A histidine on a helix of SWR1-complex protein 7 (SWC7) from Kluyveromyces lactis lay where the heavy chain (HC) and light chain (LC) of a designed antibody Fv met on this target. Nothing was measured experimentally; all structures and outcomes came from computational prediction.

Target sequence: MSTQNDSIALLLLQITLYHQQELAHADSSLSLDELLVEPIVDNTVVEKFTSHSMVQIYAPELAPLNIRSIKGLISDLFTNTNIQEPKNLITLANHYYSERLNYLQEEKIPELIQQMKDEYRKLAE

Starting design: VH: EVQLVESGGGLVQPGGSLRLSCAASGFTFSSYNMNWVRQAPGKGLEWVSYISSDSDYIYYADSVKGRFTISRDNAKNSLSLQMNSLRDEDTAVYYCARESTSVTGWLHEYYGMDVWGQGTTVTVSS VL: DIQMTQSPSSVSASVGDRVTITCRASQGIRSWLAWYQQKPGKAPKFLIYAASSLQSGVPSRFSGSGSGTDFTLTISSLQPEDFATYYCQQAYRYPYTFGGGTKVEIK

Predicted starting complex, target first:
């Protein structure tokens, strides 16, 4: 399990989802409900994702990816994410948000609290 | 306080150019989509252009496409409208306006324009 | 493009009157409709969003209703400061479009 992968997956899903909303908002021939299941992925999605600071800092290996590779990542999210709900951009985003939230609550925050307690103990000695 | 202040209006001949500016303060400008709306003398409101918070989505009214260019500089908290090939029908008060949105379950809902500047007047006359 | 047809174009009313303004969209816009108030020489003021939600600071005598294509702005008891022009605007698709306005005047 990689918590950085969950955060990067969520980022890609958020960028892709917002793009579908803007496309549907600008073009009455496009159905948002259909786009949530089969999203249009173009250079706007690719550039927003690969140039994003989270990618540059935490997943720099993804920064040089081209449109075919980014479409592949999105397809992999649809294919490989195991959820009970019907898969679309929203249900996938909910999944990765929940996984990230659970990691923060169960692992990361308690770890940081313990590190702070240990530092206070050292200062008191 | 939240504030938008337009500038750059004036008198120009047909075929001329003007650049309008809008200075934002009192809020995180880089988080908001922005619009230009105009109002001809004695007439109603007409939407002119939209730019998303990150500049990745830009739209224009058909009446100004190819002549007007919207842009923003998030570091300077400024919105701009470059107006070229001006026509008599472009005469109006131009407002910059902040879009109000909300996110519900990853979906953006578009509410309209909750903050407006005082407007700047553009007069196109021979 | 979505046309917004507003009626009436003007109304004469007295303080205390109930005023109703209607707005019709040329196609369904769900509840993605805003109302604005504009006084002479001033910028529009955001009044109602999502067809029926009051913007913060707007008096409760203002209310909005409707969905789909037919929308209504109601002022339950007109006050002297409510004499203004009112505009509806759809936020459903670009280009955003406004109604033609309704001028509320003193009788």
């Amino acid at each position: 399990m990689s918590t950085q992968n969950d955060s990067i997956a969520l980022l890609l899903l958020q960028i892709t989802l917002y793009h579908q909303q803007e496309l549907a908002h600008a073009d009455s021939s496009l159905s948002l409900d259909e786009l949530l299941v089969e999203p249009i992925v173009d250079n706007t999605v690719v550039e927003k994702f690969t140039s994003h600071s989270m990618v540059q800092i935490y997943a720099p290996e993804l920064a040089p990816l081209n449109i075919r590779s980014i479409k592949g990542l999105i397809s992999d999210l649809f294919t490989n994410t195991n959820i009970q709900e019907p898969k679309n951009l929203i249900t996938l985003a909910n999944h990765y948000y929940s996984e990230r939230l659970n990691y923060l609550q169960e692992e990361k925050i308690p770890e940081l609290i313990q590190q702070m307690k240990d530092e206070y103990r050292k200062l008191a000695e | 306080e939240v504030q938008l202040v337009e500038s750059g209006g004036g008198l120009v001949q047909p075929g001329g150019s003007l650049r309008l500016s809008c200075a934002a303060s009192g809020f995180t400008f880089s988080s908001y989509n922005m619009n230009w709306v105009r109002q001809a003398p004695g007439k109603g409101l007409e939407w002119v252009s939209y730019i998303s918070s990150d500049s990745d989505y830009i739209y224009y009214a058909d009446s100004v496409k190819g002549r007007f260019t919207i842009s923003r500089d998030n570091a300077k908290n400024s919105l701009s409208l470059q107006m070229n090939s001006l026509r008599d029908e472009d005469t109006a008060v131009y407002y910059c306006a902040r879009e109000s949105t909300s996110v519900t379950g990853w979906l953006h809902e578009y509410y309209g324009m909750d903050v407006w500047g005082q407007g700047t007047t553009v007069t196109v006359s021979s | 493009d979505i046309q917004m047809t507003q009626s009436p174009s003007s109304v004469s009313a007295s303080v205390g009157d109930r005023v109703t303004i209607t707005c019709r969209a040329s196609q369904g816009i769900r509840s993605w409709l805003a109302w604005y108030q504009q006084k002479p020489g001033k910028a529009p003021k955001f009044l109602i969003y999502a067809a029926s939600s009051l913007q913060s600071g707007v008096p409760s005598r203002f209310s909005g209703s409707g969905s789909g294509t037919d929308f209504t702005l109601t002022i339950s008891s007109l006050q002297p400061e409510d004499f203004a022009t009112y505009y509806c605007q759809q936020a459903y698709r670009y280009p955003y479009t406004f109604g033609g306005g309704t001028k509320v005047e003193i009788k």

Numbering runs sequentially along each chain and follows no antibody scheme. Antibody residues are marked HC or LC, and unmarked residues belong to the target.

That histidine, His25, was surrounded by LC Trp32, HC Tyr110 and the CDR-L3 loop. From CDR-H3, HC Trp106 reached among Leu10, Gln14, Leu17, Ala93 and Tyr97. In CDR-H2, HC Tyr57 lay across Tyr18, His19 and Glu22, while HC Asp54 and HC Asp56 formed salt bridges with Lys48. Each variant was made from, and compared with, the best design so far, called the template.

## Variant 1: HC 108, LC 92

Mutating HC His108 to Gln and LC Tyr92 to Asn left predicted binding about the same. Both positions kept their backbone hydrogen bonds, to Gln21 and His25 respectively, which may explain why different side chains were tolerated. HC Gln108 lacked the ring's packing against Tyr18 and Gln21. The starting design remained the template.

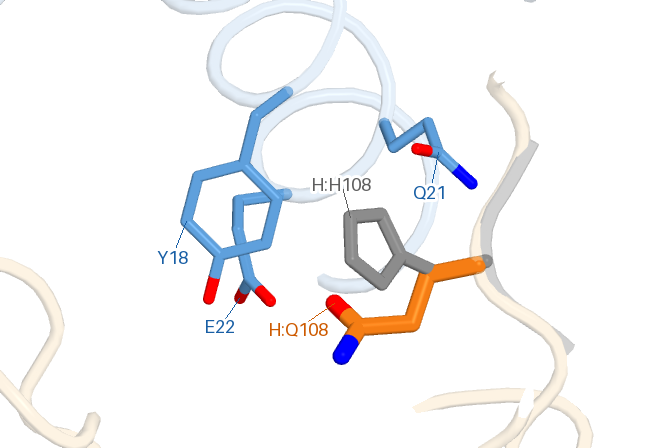
HC His108 to Gln beside Tyr18, Gln21 and Glu22, with the old side chain gray, the new one orange and target residues blue. Dashes in these pictures mark polar contacts in a single prediction; the description keeps to bonds found in a majority of the models.

## Variant 2: HC 57, LC 50

HC Tyr57 to Trp, with LC Ala50 to Lys, was predicted to impair binding and was discarded. The larger ring reached Leu23 but gave up Tyr18, Thr44 and the hydrogen bond to His19. LC 50 had no stable target contact either way, so the HC mutation seemed the likelier cause, although it was not isolated.

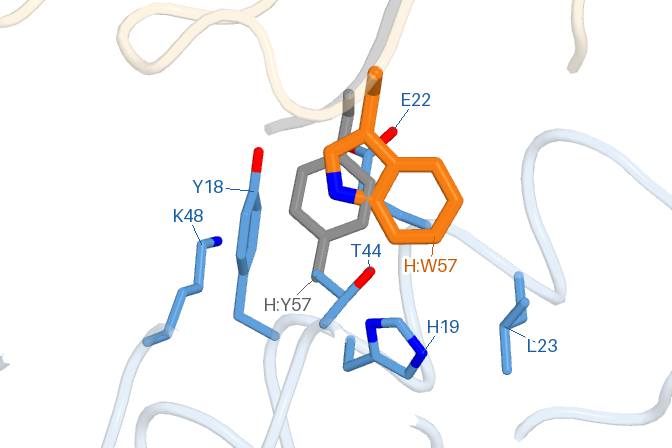
HC Tyr57 to Trp among Tyr18, His19, Glu22, Leu23 and Thr44.

## Variant 3: HC 108 and 110

Together, HC His108 to Gln and HC Tyr110 to Trp were predicted to improve binding. HC Trp110 traded a hydrogen bond to Glu22 for packing across Tyr18, Gln21 and Glu22 while staying against His25, which gained a backbone hydrogen bond from LC Ala91. The broad indole plausibly covered the helix better, though HC Gln108 may have contributed. Both mutations entered the template.

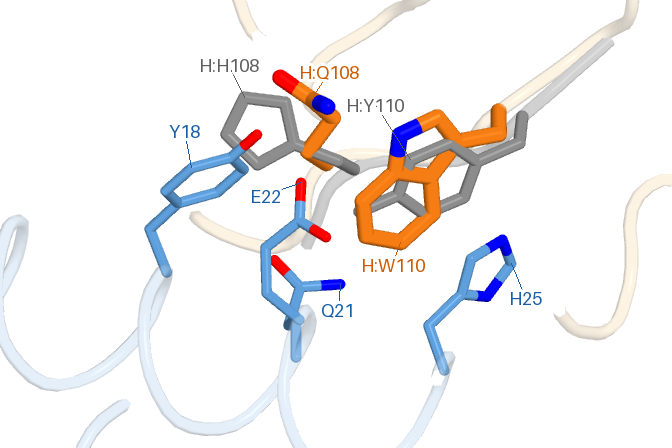
HC Tyr110 to Trp and HC His108 to Gln beside Tyr18, Gln21, Glu22 and His25.

## Variant 4: HC 57 and 106

Changing HC Tyr57 to Asn and HC Trp106 to Met was predicted to impair binding severely, and neither was kept. The antibody could not be placed reliably, leaving the new contacts unknown. Each ring had supplied broad packing and a hydrogen bond, to His19 and Asn94 respectively, which smaller side chains probably could not reproduce. Their separate effects were unresolved.

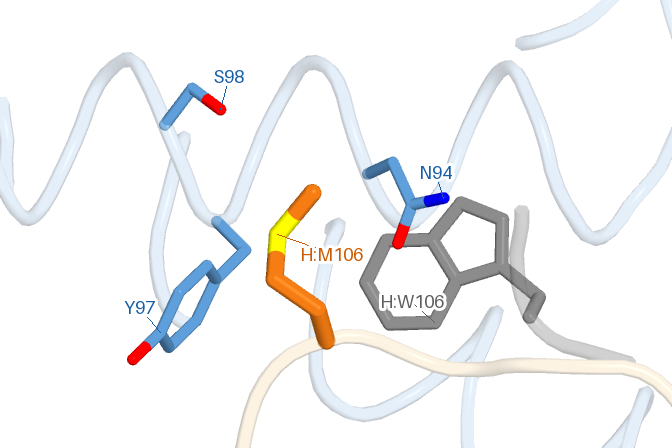
HC Trp106 to Met near Asn94, Tyr97 and Ser98, with the template superimposed on the new pose.

## Variant 5: HC 110, LC 50 and 92

Reverting HC Trp110 to Tyr, alongside LC Ala50 to Lys and LC Tyr92 to Asn, had little effect on predicted binding. HC Tyr110 recovered its hydrogen bond to Glu22 but packed only against His25, and LC Asn92 preserved the backbone bond to that histidine. The template was unchanged.

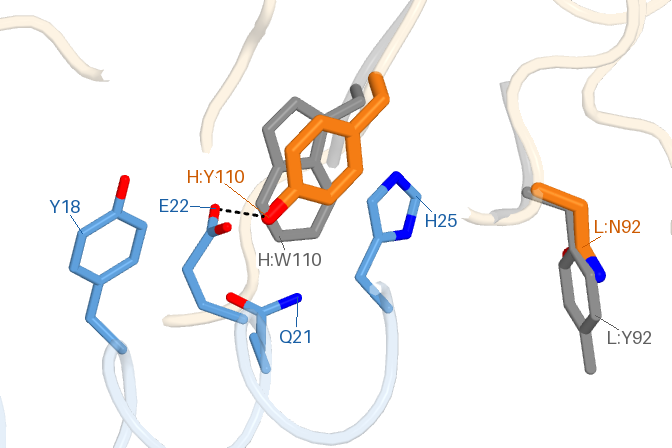
HC Trp110 to Tyr and LC Tyr92 to Asn with Tyr18, Gln21, Glu22 and His25.

## Variant 6: LC 50 and 92

LC Ala50 to Lys and LC Tyr92 to Asn were predicted to improve binding slightly and were carried forward. The contacts did not explain the gain: LC Lys50 formed no lasting contact, LC Asn92 kept the existing backbone bond, and His25 lost its interactions with LC Trp32 and LC Ala91. Variant 5 differed only at HC 110, suggesting a small advantage for Trp in this background.

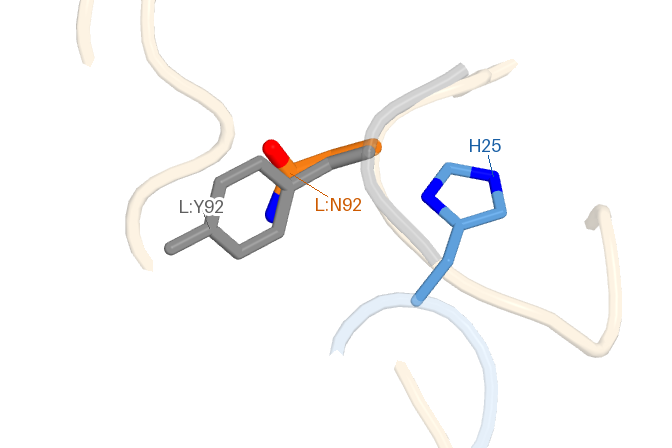
LC Tyr92 to Asn next to His25.

## Variant 7: HC 99 and 100

Predicted binding hardly moved on mutating these CDR-H3 positions.

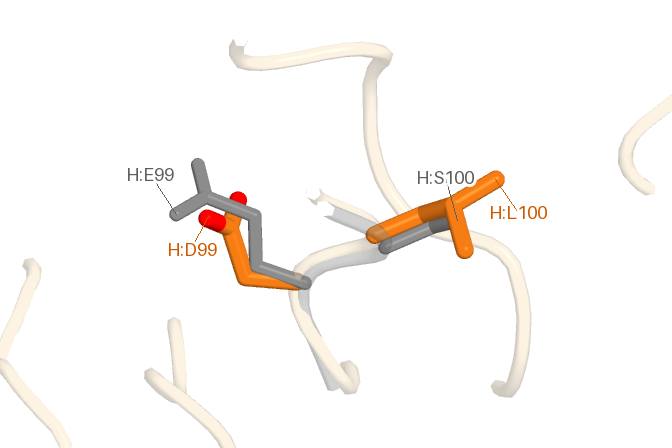
HC Glu99 to Asp and HC Ser100 to Leu, with no target residue near enough to draw.

## Variant 8: LC 93

On its own, LC Arg93 to Ser was predicted to impair binding slightly. The long arginine had hydrogen-bonded to the Ala24 backbone and rested against His25 and Ser28, whereas serine only grazed His25. Reach therefore appeared useful at this end of the helix. The template stayed variant 6, taking neither this mutation nor the neutral pair of variant 7, HC Glu99 to Asp and HC Ser100 to Leu, which had no stable target contact before or after.

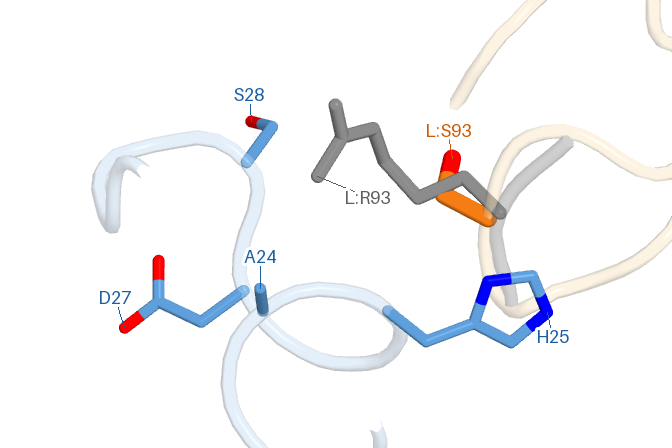
LC Arg93 to Ser beside Ala24, His25, Asp27 and Ser28.

## Variant 9: HC 52

HC Ser52 to Asn made no appreciable difference to predicted binding and was not adopted. The serine had only brushed Tyr18, and the asparagine added an equally faint contact with Glu22, consistent with a peripheral role for this CDR-H2 position.

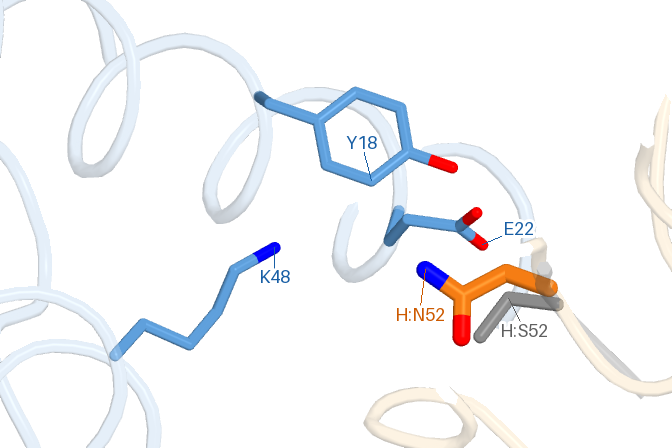
HC Ser52 to Asn near Tyr18, Glu22 and Lys48.

## Variant 10: HC 99, LC 91 and 92

The combination of HC Glu99 to Asp, LC Ala91 to Ser and LC Asn92 to His was predicted to improve binding slightly and became the template. At LC 91, a marginal contact with His25 became a backbone hydrogen bond, and LC His92 retained its own. HC Asp99 did not engage the target. Elsewhere, HC Trp106 gained contacts with Leu17 and Gln21, while HC Trp110 lost those with Gln21 and Glu22. A closer fit around His25 may have helped, but no single mutation could be credited.

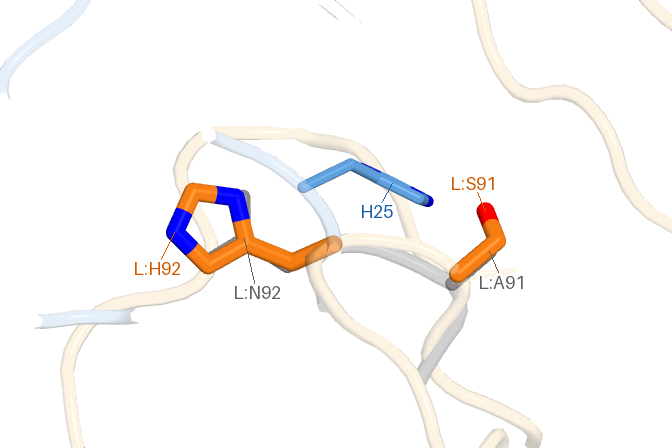
LC Asn92 to His and LC Ala91 to Ser around His25.

## Variant 11: HC 31, 52 and 53

With HC Ser31 to Asp, HC Ser52 to Asn and HC Ser53 to Thr, predicted binding was essentially unchanged. HC 52 still skimmed Tyr18, and the other positions had no persistent contact, so these polar substitutions probably had little to act on. None was retained.

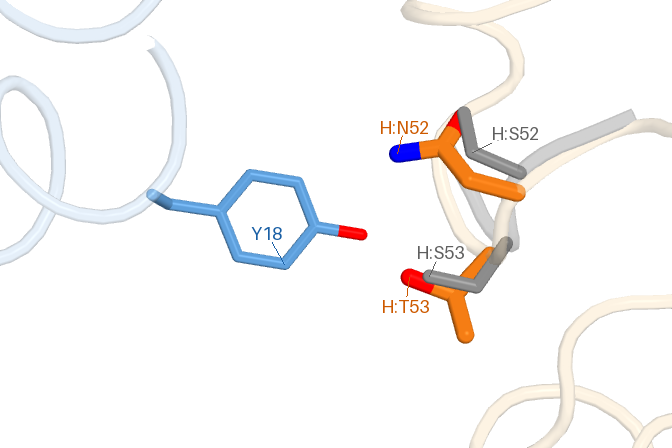
HC Ser52 to Asn and HC Ser53 to Thr near Tyr18.

## Variant 12: HC 106 and 110

HC Trp106 to Phe plus HC Trp110 to Gln was predicted to impair binding greatly and was rejected. Phenylalanine occupied the same site but lost the Leu17 contact and the backbone bond to Gln21. It also lacks the indole NH, and the hydrogen bond to Asn94 disappeared. HC Gln110 scarcely reached His25, which lost its backbone bonds from LC Ser91 and LC His92. Either mutation, or both, could have caused the decline.

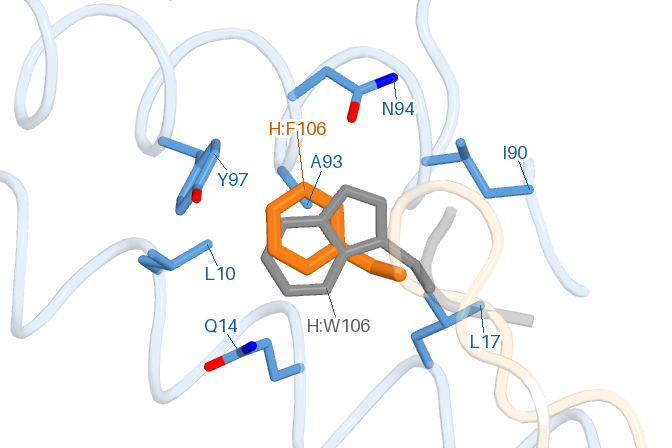
HC Trp106 to Phe among Leu10, Gln14, Leu17, Ala93, Asn94 and Tyr97.

## Variant 13: HC 107

Changing HC Leu107 to Met was predicted to be roughly neutral for binding. Methionine lay against Gln21 and Ile90 as leucine had, suggesting that either hydrophobic side chain could fill this space. The template kept leucine.

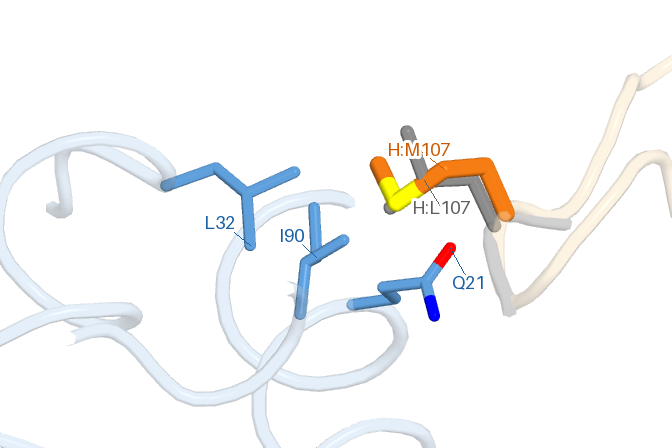
HC Leu107 to Met beside Gln21, Leu32 and Ile90.

## Variant 14: HC 52 and 110, LC 92

HC Ser52 to Asn, HC Trp110 to Tyr and LC His92 to Asn gave predicted binding similar to the template's and were not taken up. HC Tyr110 packed against Gln21 and His25 and hydrogen-bonded to Glu22, apparently an adequate substitute for tryptophan here. Contacts at the other mutated positions were unchanged.

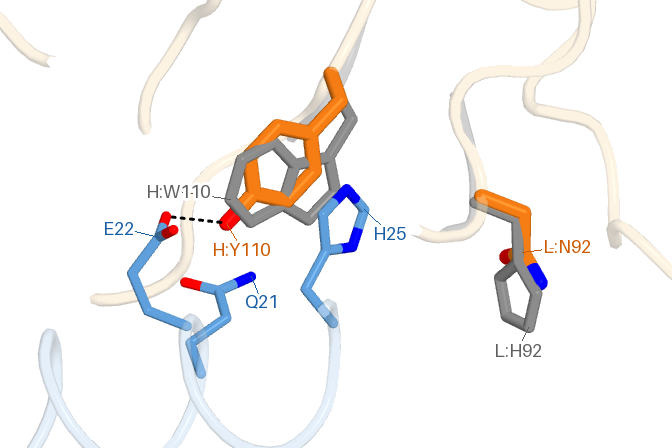
HC Trp110 to Tyr and LC His92 to Asn with Gln21, Glu22 and His25.

## The resulting design and the target's preferences

Variant 10 was the best design overall, with a confidently modelled interface and predicted binding far better than at the start. Its net mutations were HC Glu99 to Asp, HC His108 to Gln, HC Tyr110 to Trp, LC Ala50 to Lys, LC Ala91 to Ser and LC Tyr92 to His.

Final design: VH: EVQLVESGGGLVQPGGSLRLSCAASGFTFSSYNMNWVRQAPGKGLEWVSYISSDSDYIYYADSVKGRFTISRDNAKNSLSLQMNSLRDEDTAVYYCARDSTSVTGWLQEWYGMDVWGQGTTVTVSS VL: DIQMTQSPSSVSASVGDRVTITCRASQGIRSWLAWYQQKPGKAPKFLIYKASSLQSGVPSRFSGSGSGTDFTLTISSLQPEDFATYYCQQSHRYPYTFGGGTKVEIK

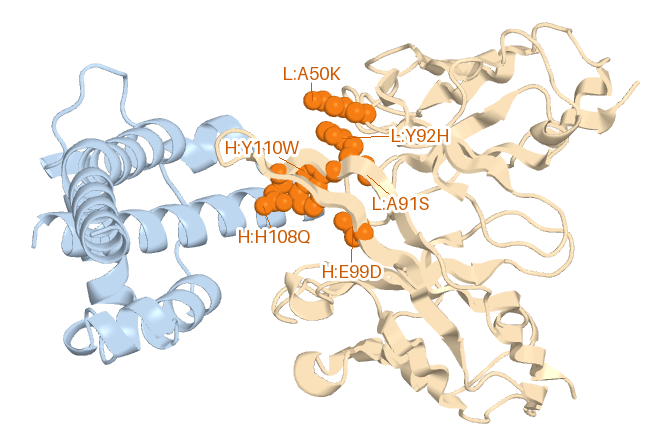
The final complex, with the target pale blue, the antibody pale orange and side chains that differ from the start as orange spheres.

The predictions favored aromatic side chains at the core of the interface: Trp at HC 106 to fill the site between Leu10 and Tyr97 and bond to Asn94, Tyr at HC 57 to bond to His19, and Trp or Tyr at HC 110 against His25. CDR-L3 held that histidine through LC Tyr94, LC Tyr96 and backbone hydrogen bonds, with Tyr, Asn or His all serving at LC 92 and the long Arg preferred over Ser at LC 93. Leu or Met suited HC 107. The acidic HC Asp54 and HC Asp56 complemented Lys48, although neither was varied.

The predictions disfavored variants that shrank HC Trp106 together with another of these aromatics, as well as the one that enlarged HC Tyr57 to Trp. Polar substitutions at the peripheral HC positions 31, 52 and 53 offered no predicted gain.